The target is a DUF3630 family protein from Bacteroidota, possibly a single domain of it.

Target sequence: MIDSKPFDIEYLHNGSQQRANIQPCCKENNIVDYAVWQNGKLHFTITRDMVDKHHWSIAIKNADDDFDEEMIQNIGAAIEYHQRN

Starting nanobody, numbered sequentially along the chain: QVQLVESGGGLVQAGGSLRLSCAASGFTISNSLMRWYRQAPGKEREWVAAIDTGGGSTYYADSVKGRFTISRDNAKNTVYLQMNSLKPEDTAVYYCNVLAQDPSGTLSYYWGQGTQVTVSA

Here is the predicted structure of the unmutated complex.
Amino acid sequence: MIDSKPFDIEYLHNGSQQRANIQPCCKENNIVDYAVWQNGKLHFTITRDMVDKHHWSIAIKNADDDFDEEMIQNIGAAIEYHQRN
Amino acid sequence: QVQLVESGGGLVQAGGSLRLSCAASGFTISNSLMRWYRQAPGKEREWVAAIDTGGGSTYYADSVKGRFTISRDNAKNTVYLQMNSLKPEDTAVYYCNVLAQDPSGTLSYYWGQGTQVTVSA
Repeated sequence: MIDSKPFDIEYLHNGSQQRANIQPCCKENNIVDYAVWQNGKLHFTITRDMVDKHHWSIAIKNADDDFDEEMIQNIGAAIEYHQRN
Repeated sequence: QVQLVESGGGLVQAGGSLRLSCAASGFTISNSLMRWYRQAPGKEREWVAAIDTGGGSTYYADSVKGRFTISRDNAKNTVYLQMNSLKPEDTAVYYCNVLAQDPSGTLSYYWGQGTQVTVSA
């Protein structure tokens, strides 16, 4: 059972450590997406690949946002780490 | 208001093809990962395919890989599922799915009403 409580993560982006608050969202039919909050704002949502479970993708972004693939996977890895510990 | 409407289902012989459409309104699909699911009688909904924001990457369940192709047309705000080499095991109601915010800002999953695909032996 996936814990629905928000949690904090740290991740690297361009060599700099960043922080985000993660809100697990909307468990339904074994779908769980994660809202990523930074600086008090919803930054985007992220989801885990159904086939390659270590690969992550953006589920919702704001218009005009473009995201670094490495950053997305680093956020995903931090979520995975949190769920194991 | 977020709405998804599937169409294109029908009865087809094994080995045949169908193309499903999912017309979206109330949000812009270019900013959203779009998913197809299916549900056979007496079974849970199962994931079939996904296409990322921007449409560069597509993902498929093993059972449909090589036979189904997901695509999007952002100008028409529509997602497609091209289904080739259909098998009786593909018989199901097919649904498209999106994560979106309601007017209050709450994130929820939205589903269409579904479209029936029936593959006869």

All structures are predictions, and effects on binding are computed from them rather than measured.

The first candidate changes asparagine 97 to glutamine and serine 108 to isoleucine, two CDR3 residues that graze target Ile31 and Cys26, respectively. The pair is expected to help and becomes the template. Both new side chains remain marginal, with Gln97 now near target Glu28. Binder Arg45 gains a backbone hydrogen bond with target Asn29, but other contacts are lost, so the cause of the gain is unclear.

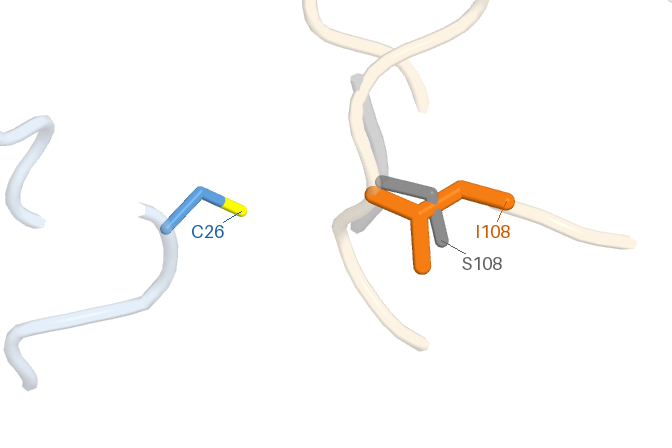
Serine 108 to isoleucine beside target Cys26, with the old side chain gray, the new one orange and target residues blue. Throughout, dashed lines are the polar contacts of just the one model drawn; a bond that most other predictions lack is treated as absent in the text.

In CDR1, the next candidate changes asparagine 31 to aspartate and leucine 33 to arginine. The original residues lie against target Lys61 and Ala59, respectively, and pair with their backbones. The result is computed to be unfavorable. Backbone pairing survives, but Asp31 loses the other contacts with target Lys61, despite its complementary charge. Arg33 hydrogen-bonds to target Ser57, possibly at the expense of binder Tyr59, which loses that bond.

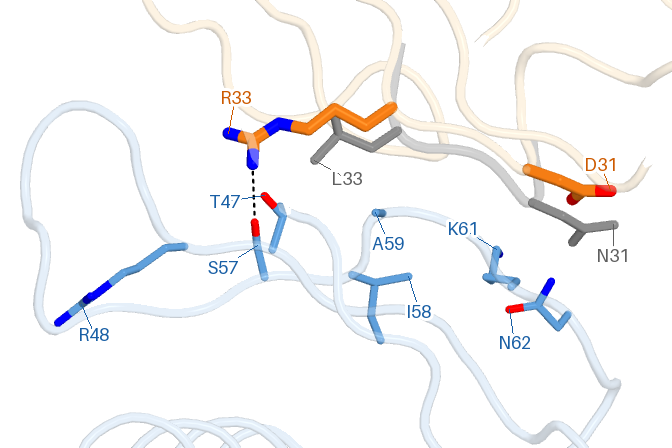
Leucine 33 to arginine and asparagine 31 to aspartate, with target Thr47, Ser57, Ala59 and Lys61.

Arginine 35 to tyrosine comes with isoleucine 108 to lysine. The arginine forms a salt bridge with target Asp33 and a hydrogen bond with target Thr47, whereas the isoleucine only brushes target Cys26. These edits are expected to hurt badly, and no reliable complex emerges. Removing the positive partner of the aspartate is the likelier cause, although the lysine is not tested alone.

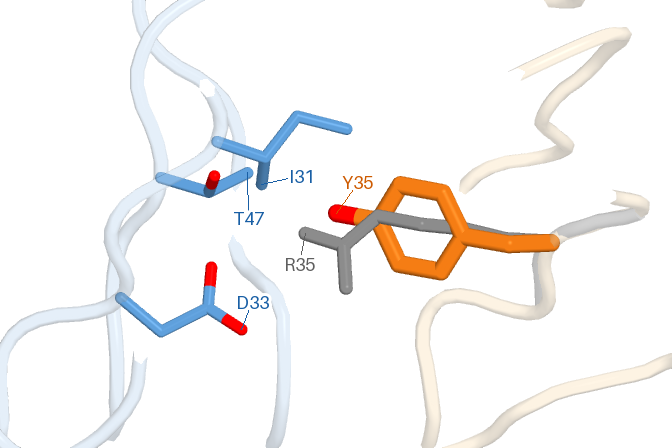
Arginine 35 to tyrosine, laid onto the template's pose near target Ile31, Asp33 and Thr47.

Another candidate combines serine 32 to asparagine with tyrosine 59 to glutamate. The serine scarcely reaches target Ala59, while the CDR2 tyrosine rests on target Asp49 and hydrogen-bonds to target Ser57. Computed to be favorable, this design becomes the template. Asn32 stays peripheral, but Glu59 lies along target Asp49, Met50 and Val51 and hydrogen-bonds to the backbone of the last two. A carboxylate is a good acceptor for loop amide groups, which may outweigh repulsion from the nearby aspartate.

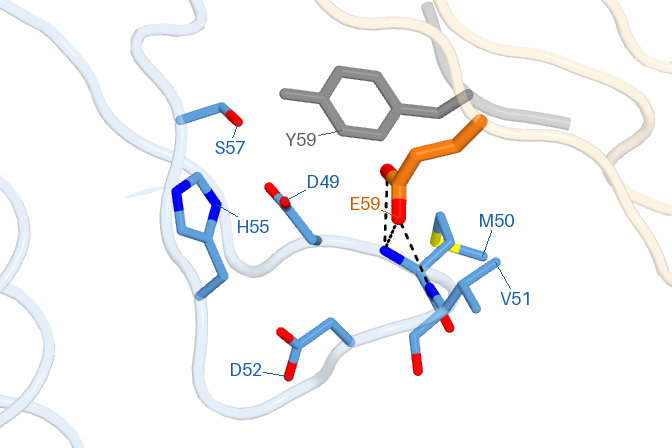
Tyrosine 59 to glutamate, with target Asp49, Met50, Val51 and Ser57.

Asparagine 32 to arginine and arginine 35 to lysine follow, altering a faint contact with target Ala59 and Ile60 and the salt bridge to target Asp33. The outcome is computed to be strongly unfavorable, with no credible pose. Lysine keeps the charge but may lack the reach and hydrogen-bonding geometry to engage target Asp33 and Thr47 together. The bulky Arg32 could also contribute.

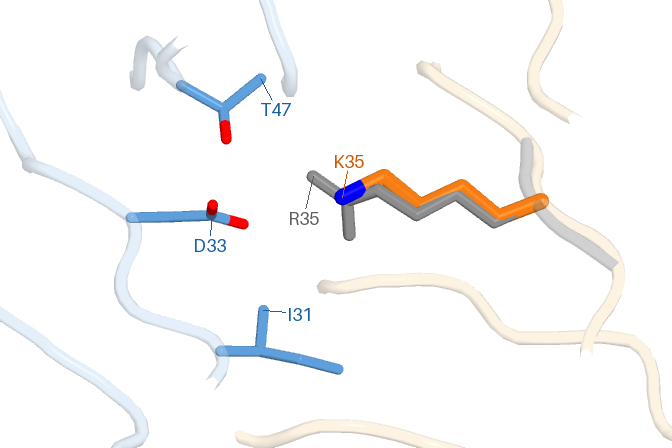
Arginine 35 to lysine, superimposed on the template's pose with target Ile31, Asp33 and Thr47.

In CDR3, leucine 99 to isoleucine is paired with leucine 107 to phenylalanine. Leu99 nestles among target Cys25, Cys26, Asp33, Thr45 and Ile60, and Leu107 meets target Cys25. The candidate is expected to hurt. Ile99 loses target Thr45, while Phe107 adds target Ala35, Leu42 and Ile60. The wider hydrophobic contact brings no net benefit, perhaps because the new shapes fit less well together.

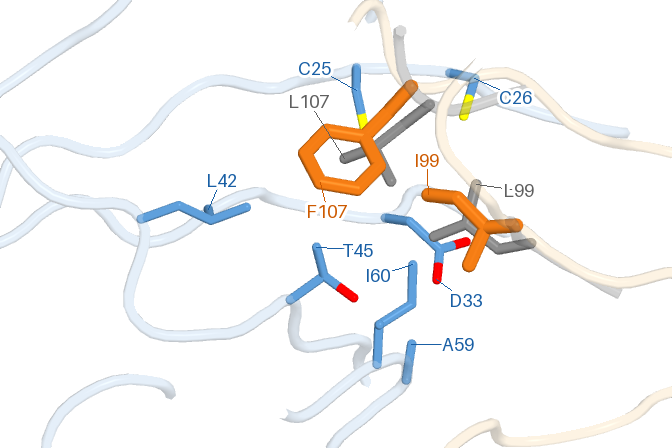
Leucine 99 to isoleucine and leucine 107 to phenylalanine, near target Cys25, Leu42, Thr45 and Ile60.

Leucine 99 to tyrosine is then tried with tyrosine 109 to serine. The leucine occupies the patch between target Cys25 and Ile60. The tyrosine covers target Cys26, Glu28, Ile31 and Asp33, with hydrogen bonds to the backbone there and to the aspartate. This pair is expected to hurt greatly and yields no dependable pose. An aromatic ring may be too large at position 99, though the effect of shrinking residue 109 cannot be separated here.

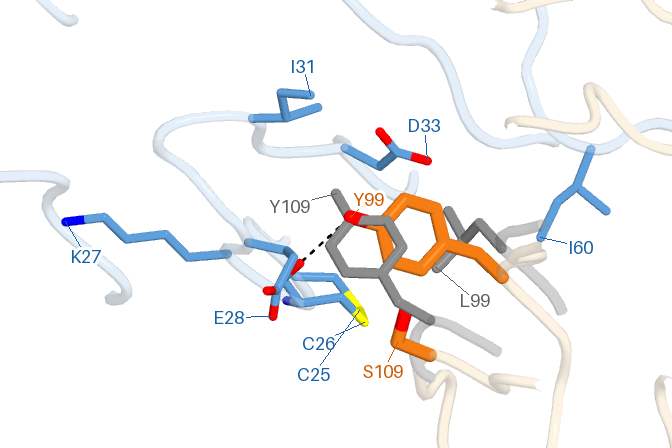
Leucine 99 to tyrosine and tyrosine 109 to serine, with target Cys26, Glu28, Asp33 and Ile60.

Arginine 35 to leucine and tyrosine 109 to phenylalanine alter two residues that both bond to target Asp33. The combination is computed to be highly unfavorable, and its placement on the target is uncertain. Neither new side chain can donate a hydrogen bond, so docking would probably bury the aspartate without a polar partner.

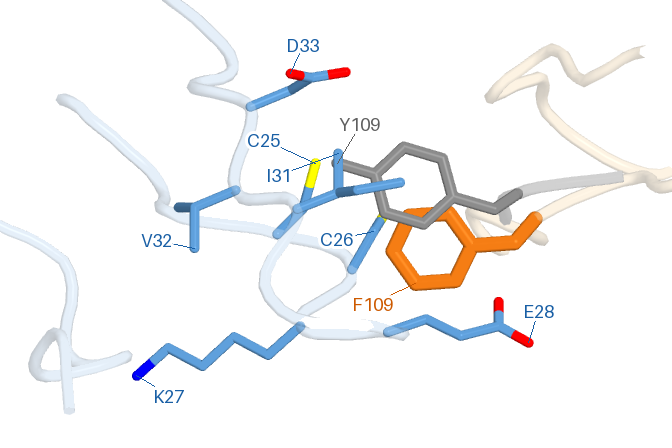
Tyrosine 109 to phenylalanine, laid onto the template's pose near target Cys26, Glu28, Ile31 and Asp33.

The next candidate takes leucine 99 to tyrosine and leucine 107 to valine. Both leucines touch target Cys25, and Leu99 also spans target Asp33, Thr45 and Ile60. A large loss is expected from these edits, which give no trustworthy complex. Tyr99 has now fared badly with different partners, consistent with limited room at that position.

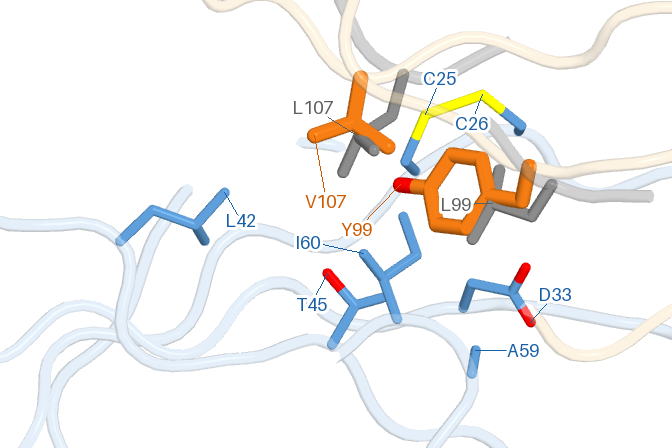
Leucine 99 to tyrosine and leucine 107 to valine, with target Cys25, Asp33, Thr45 and Ile60.

Leucine 33 to tryptophan accompanies glutamate 59 to tyrosine. The leucine sits on target Ala59, and the glutamate holds the backbone of target Met50 and Val51. The candidate is computed to be very unfavorable and has no convincing pose. Tyrosine was compatible with docking in the starting design, so suspicion falls on the tryptophan, which may crowd the paired backbones.

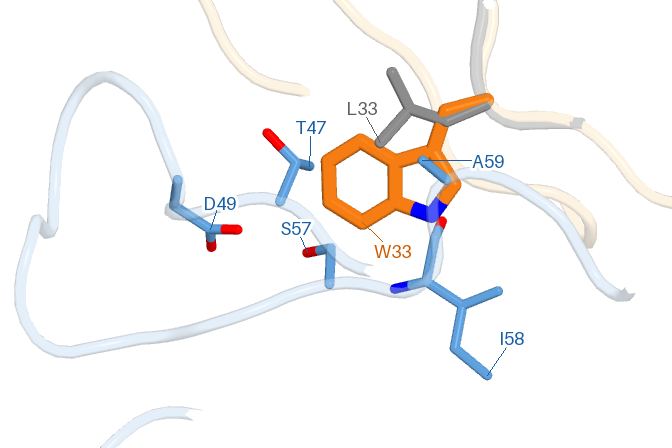
Leucine 33 to tryptophan, superimposed on the template's pose with target Thr47, Ser57 and Ala59.

Leucine 33 to tyrosine and tyrosine 109 to asparagine replace the contact with target Ala59 and the ring covering target Cys26, Glu28, Ile31 and Asp33. Together they are expected to hurt. Tyr33 keeps the backbone pairing and adds target Thr47 and Ser57, while Asn109 retains only a hydrogen bond to the target Cys26 backbone. Either added bulk at position 33 or uncompensated losses at 109 could be responsible.

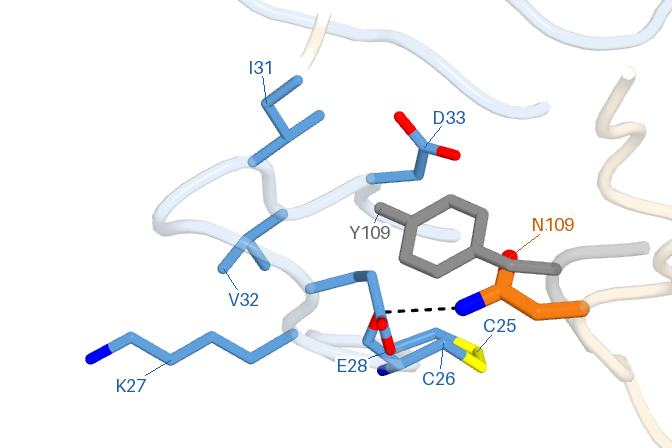
Tyrosine 109 to asparagine, with target Cys26, Glu28, Ile31 and Asp33.

Leucine 99 to tryptophan and leucine 107 to serine again alter the two leucines that meet at target Cys25. The effect is computed to be severely unfavorable, with no well-defined complex. Tryptophan plausibly overfills the site at position 99, and serine removes hydrophobic surface beside it.

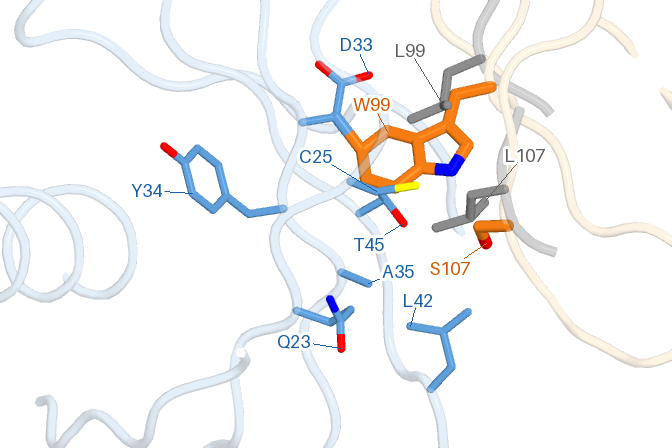
Leucine 99 to tryptophan and leucine 107 to serine, near target Cys25, Asp33, Leu42 and Thr45.

Glutamate 59 to tyrosine is next combined with glutamine 97 to asparagine. The glutamate bonds to the target's Met50 and Val51 backbone, while the glutamine hardly touches target Ile31. Restoring these starting residues is expected to hurt. Tyr59 regains its bond to target Ser57 but releases the loop, and Asn97 stays marginal. The lost loop bonds are a plausible cause, although CDR3 contacts also thin out.

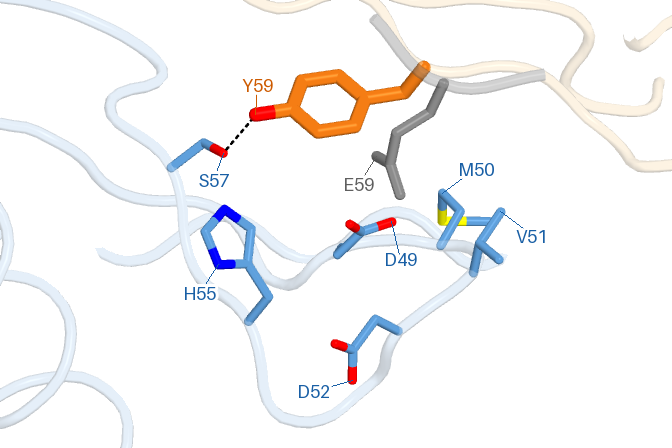
Glutamate 59 to tyrosine, with target Asp49, Met50, Val51 and Ser57.

A related candidate pairs glutamate 59 to tyrosine with asparagine 32 to histidine, changing the same loop contact and a residue at the edge of target Ala59 and Ile60. It is computed to be unfavorable. His32 settles against target Ile60, and Tyr59 again trades the loop for target Ser57. The repeated pattern suggests that the backbone bonds are the more valuable.

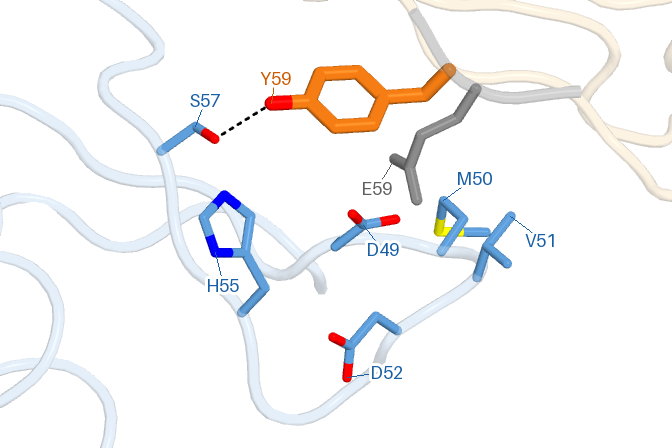
Glutamate 59 to tyrosine beside the target loop from Asp49 to Asp52.

Asparagine 31 to aspartate is then combined with glutamine 101 to tyrosine. The asparagine lies against target Lys61, and the glutamine skims target Leu42 and Asn62. The edits are expected to hurt substantially. Asp31 keeps only its backbone bond and again forms no salt bridge, while Tyr101 presses on target Leu42 and Ile60. Framework contacts with target Glu28 and Ile31 weaken, hinting at a shifted fit.

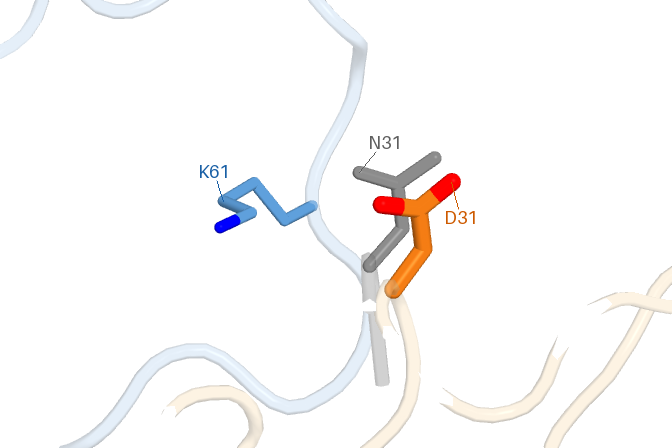
Asparagine 31 to aspartate beside target Lys61.

Asparagine 32 to phenylalanine and leucine 99 to asparagine change a light contact with target Ala59 and Ile60 and the leucine spanning target Cys25 to Ile60. The computed effect is strongly unfavorable. Phe32 meets target Ile60, while Asn99 hydrogen-bonds to target Asp33 and gives up the rest of the patch. A polar amide probably suits this largely nonpolar site poorly.

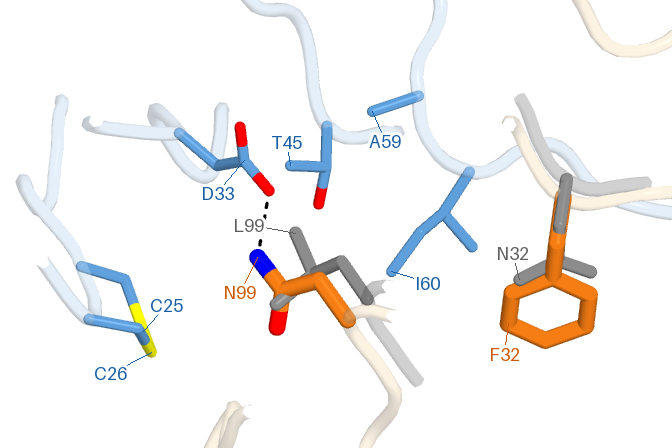
Leucine 99 to asparagine and asparagine 32 to phenylalanine, with target Cys25, Asp33, Ala59 and Ile60.

Glutamate 59 to tyrosine and glutamine 101 to tyrosine alter the bonds to target Met50 and Val51 and the slight contact with target Leu42 and Asn62. This candidate is expected to hurt considerably. Tyr59 releases the loop, and Tyr101 again lies on target Leu42 and Ile60. Both designs carrying Tyr101 suffer large losses, so the ring is probably costly, though its contacts do not show why.

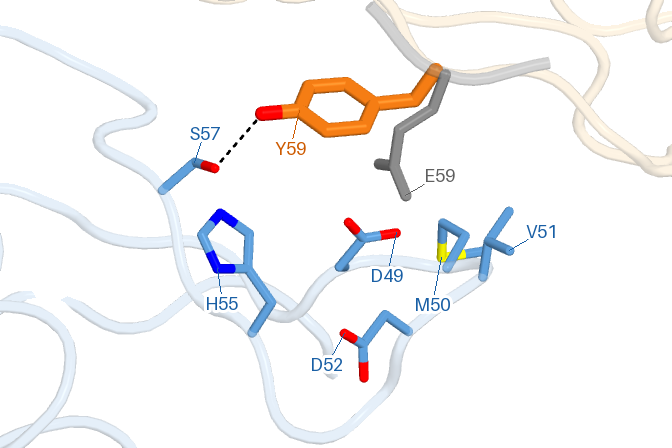
Glutamate 59 to tyrosine, with target Asp49, Met50, Val51 and Ser57.

Leucine 99 to proline is paired with tyrosine 109 to serine. The leucine contacts target Cys25, Cys26, Asp33, Thr45 and Ile60, and the tyrosine covers target Cys26, Glu28, Ile31 and Asp33. The pair is computed to be favorable and becomes the template. Pro99 keeps only target Asp33 and Ile60, and Ser109 only target Cys26. In the framework, however, Arg45 gains a salt bridge with target Glu28, and Trp47 gains a backbone hydrogen bond with target Asn29. Smaller side chains may let this loop settle against the framework, and proline may stiffen CDR3. Ser109 gave no reliable pose alongside Tyr99, so proline is clearly preferred to tyrosine in this setting.

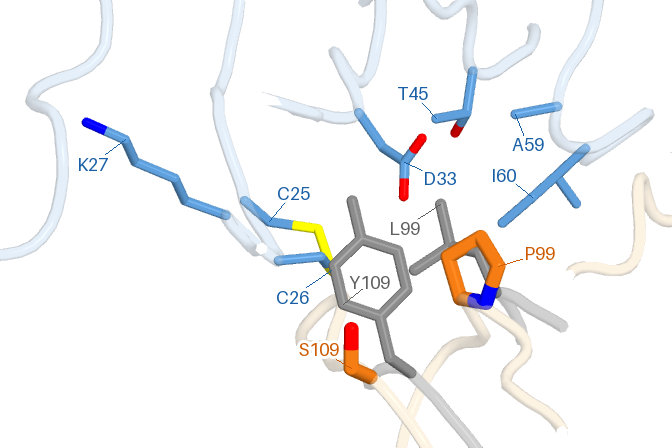
Leucine 99 to proline and tyrosine 109 to serine, with target Cys26, Asp33, Thr45 and Ile60.

This design is the best overall, with a confidently modelled interface and a large predicted gain over the start. It carries Asn32, Glu59, Gln97, Pro99, Ile108 and Ser109.

Final sequence: QVQLVESGGGLVQAGGSLRLSCAASGFTISNNLMRWYRQAPGKEREWVAAIDTGGGSTEYADSVKGRFTISRDNAKNTVYLQMNSLKPEDTAVYYCQVPAQDPSGTLISYWGQGTQVTVSA

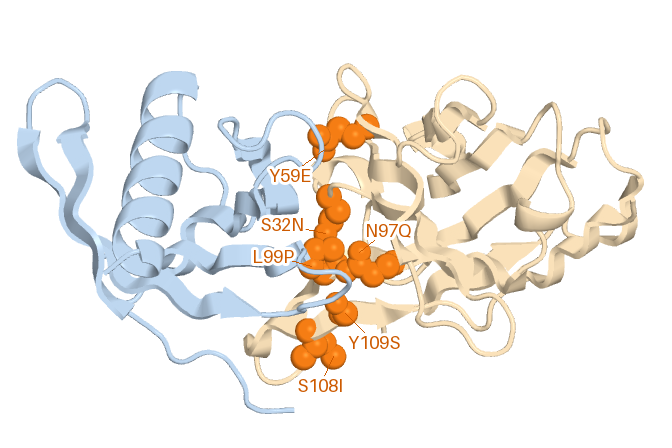
The final complex, with the target pale blue, the binder pale orange and side chains that differ from the start as orange spheres.

The predictions favor a binder that pairs its backbone with target Ala59 and Lys61 through Leu33 and Asn31, and presents Arg35 to target Asp33 and Thr47. They favor glutamate at position 59 for the backbone of target Met50 and Val51, and framework Tyr37, Arg45, Trp47 and Trp111 around target Glu28 and Asn29. In CDR3, they favor compact, nonpolar Pro99 together with small Ser109, and leucine at 107 against target Cys25. Although every edit was tested in a pair, the results argue against replacing Arg35, enlarging residue 33, or placing aspartate at 31, an aromatic ring or asparagine at 99, or tyrosine at 101.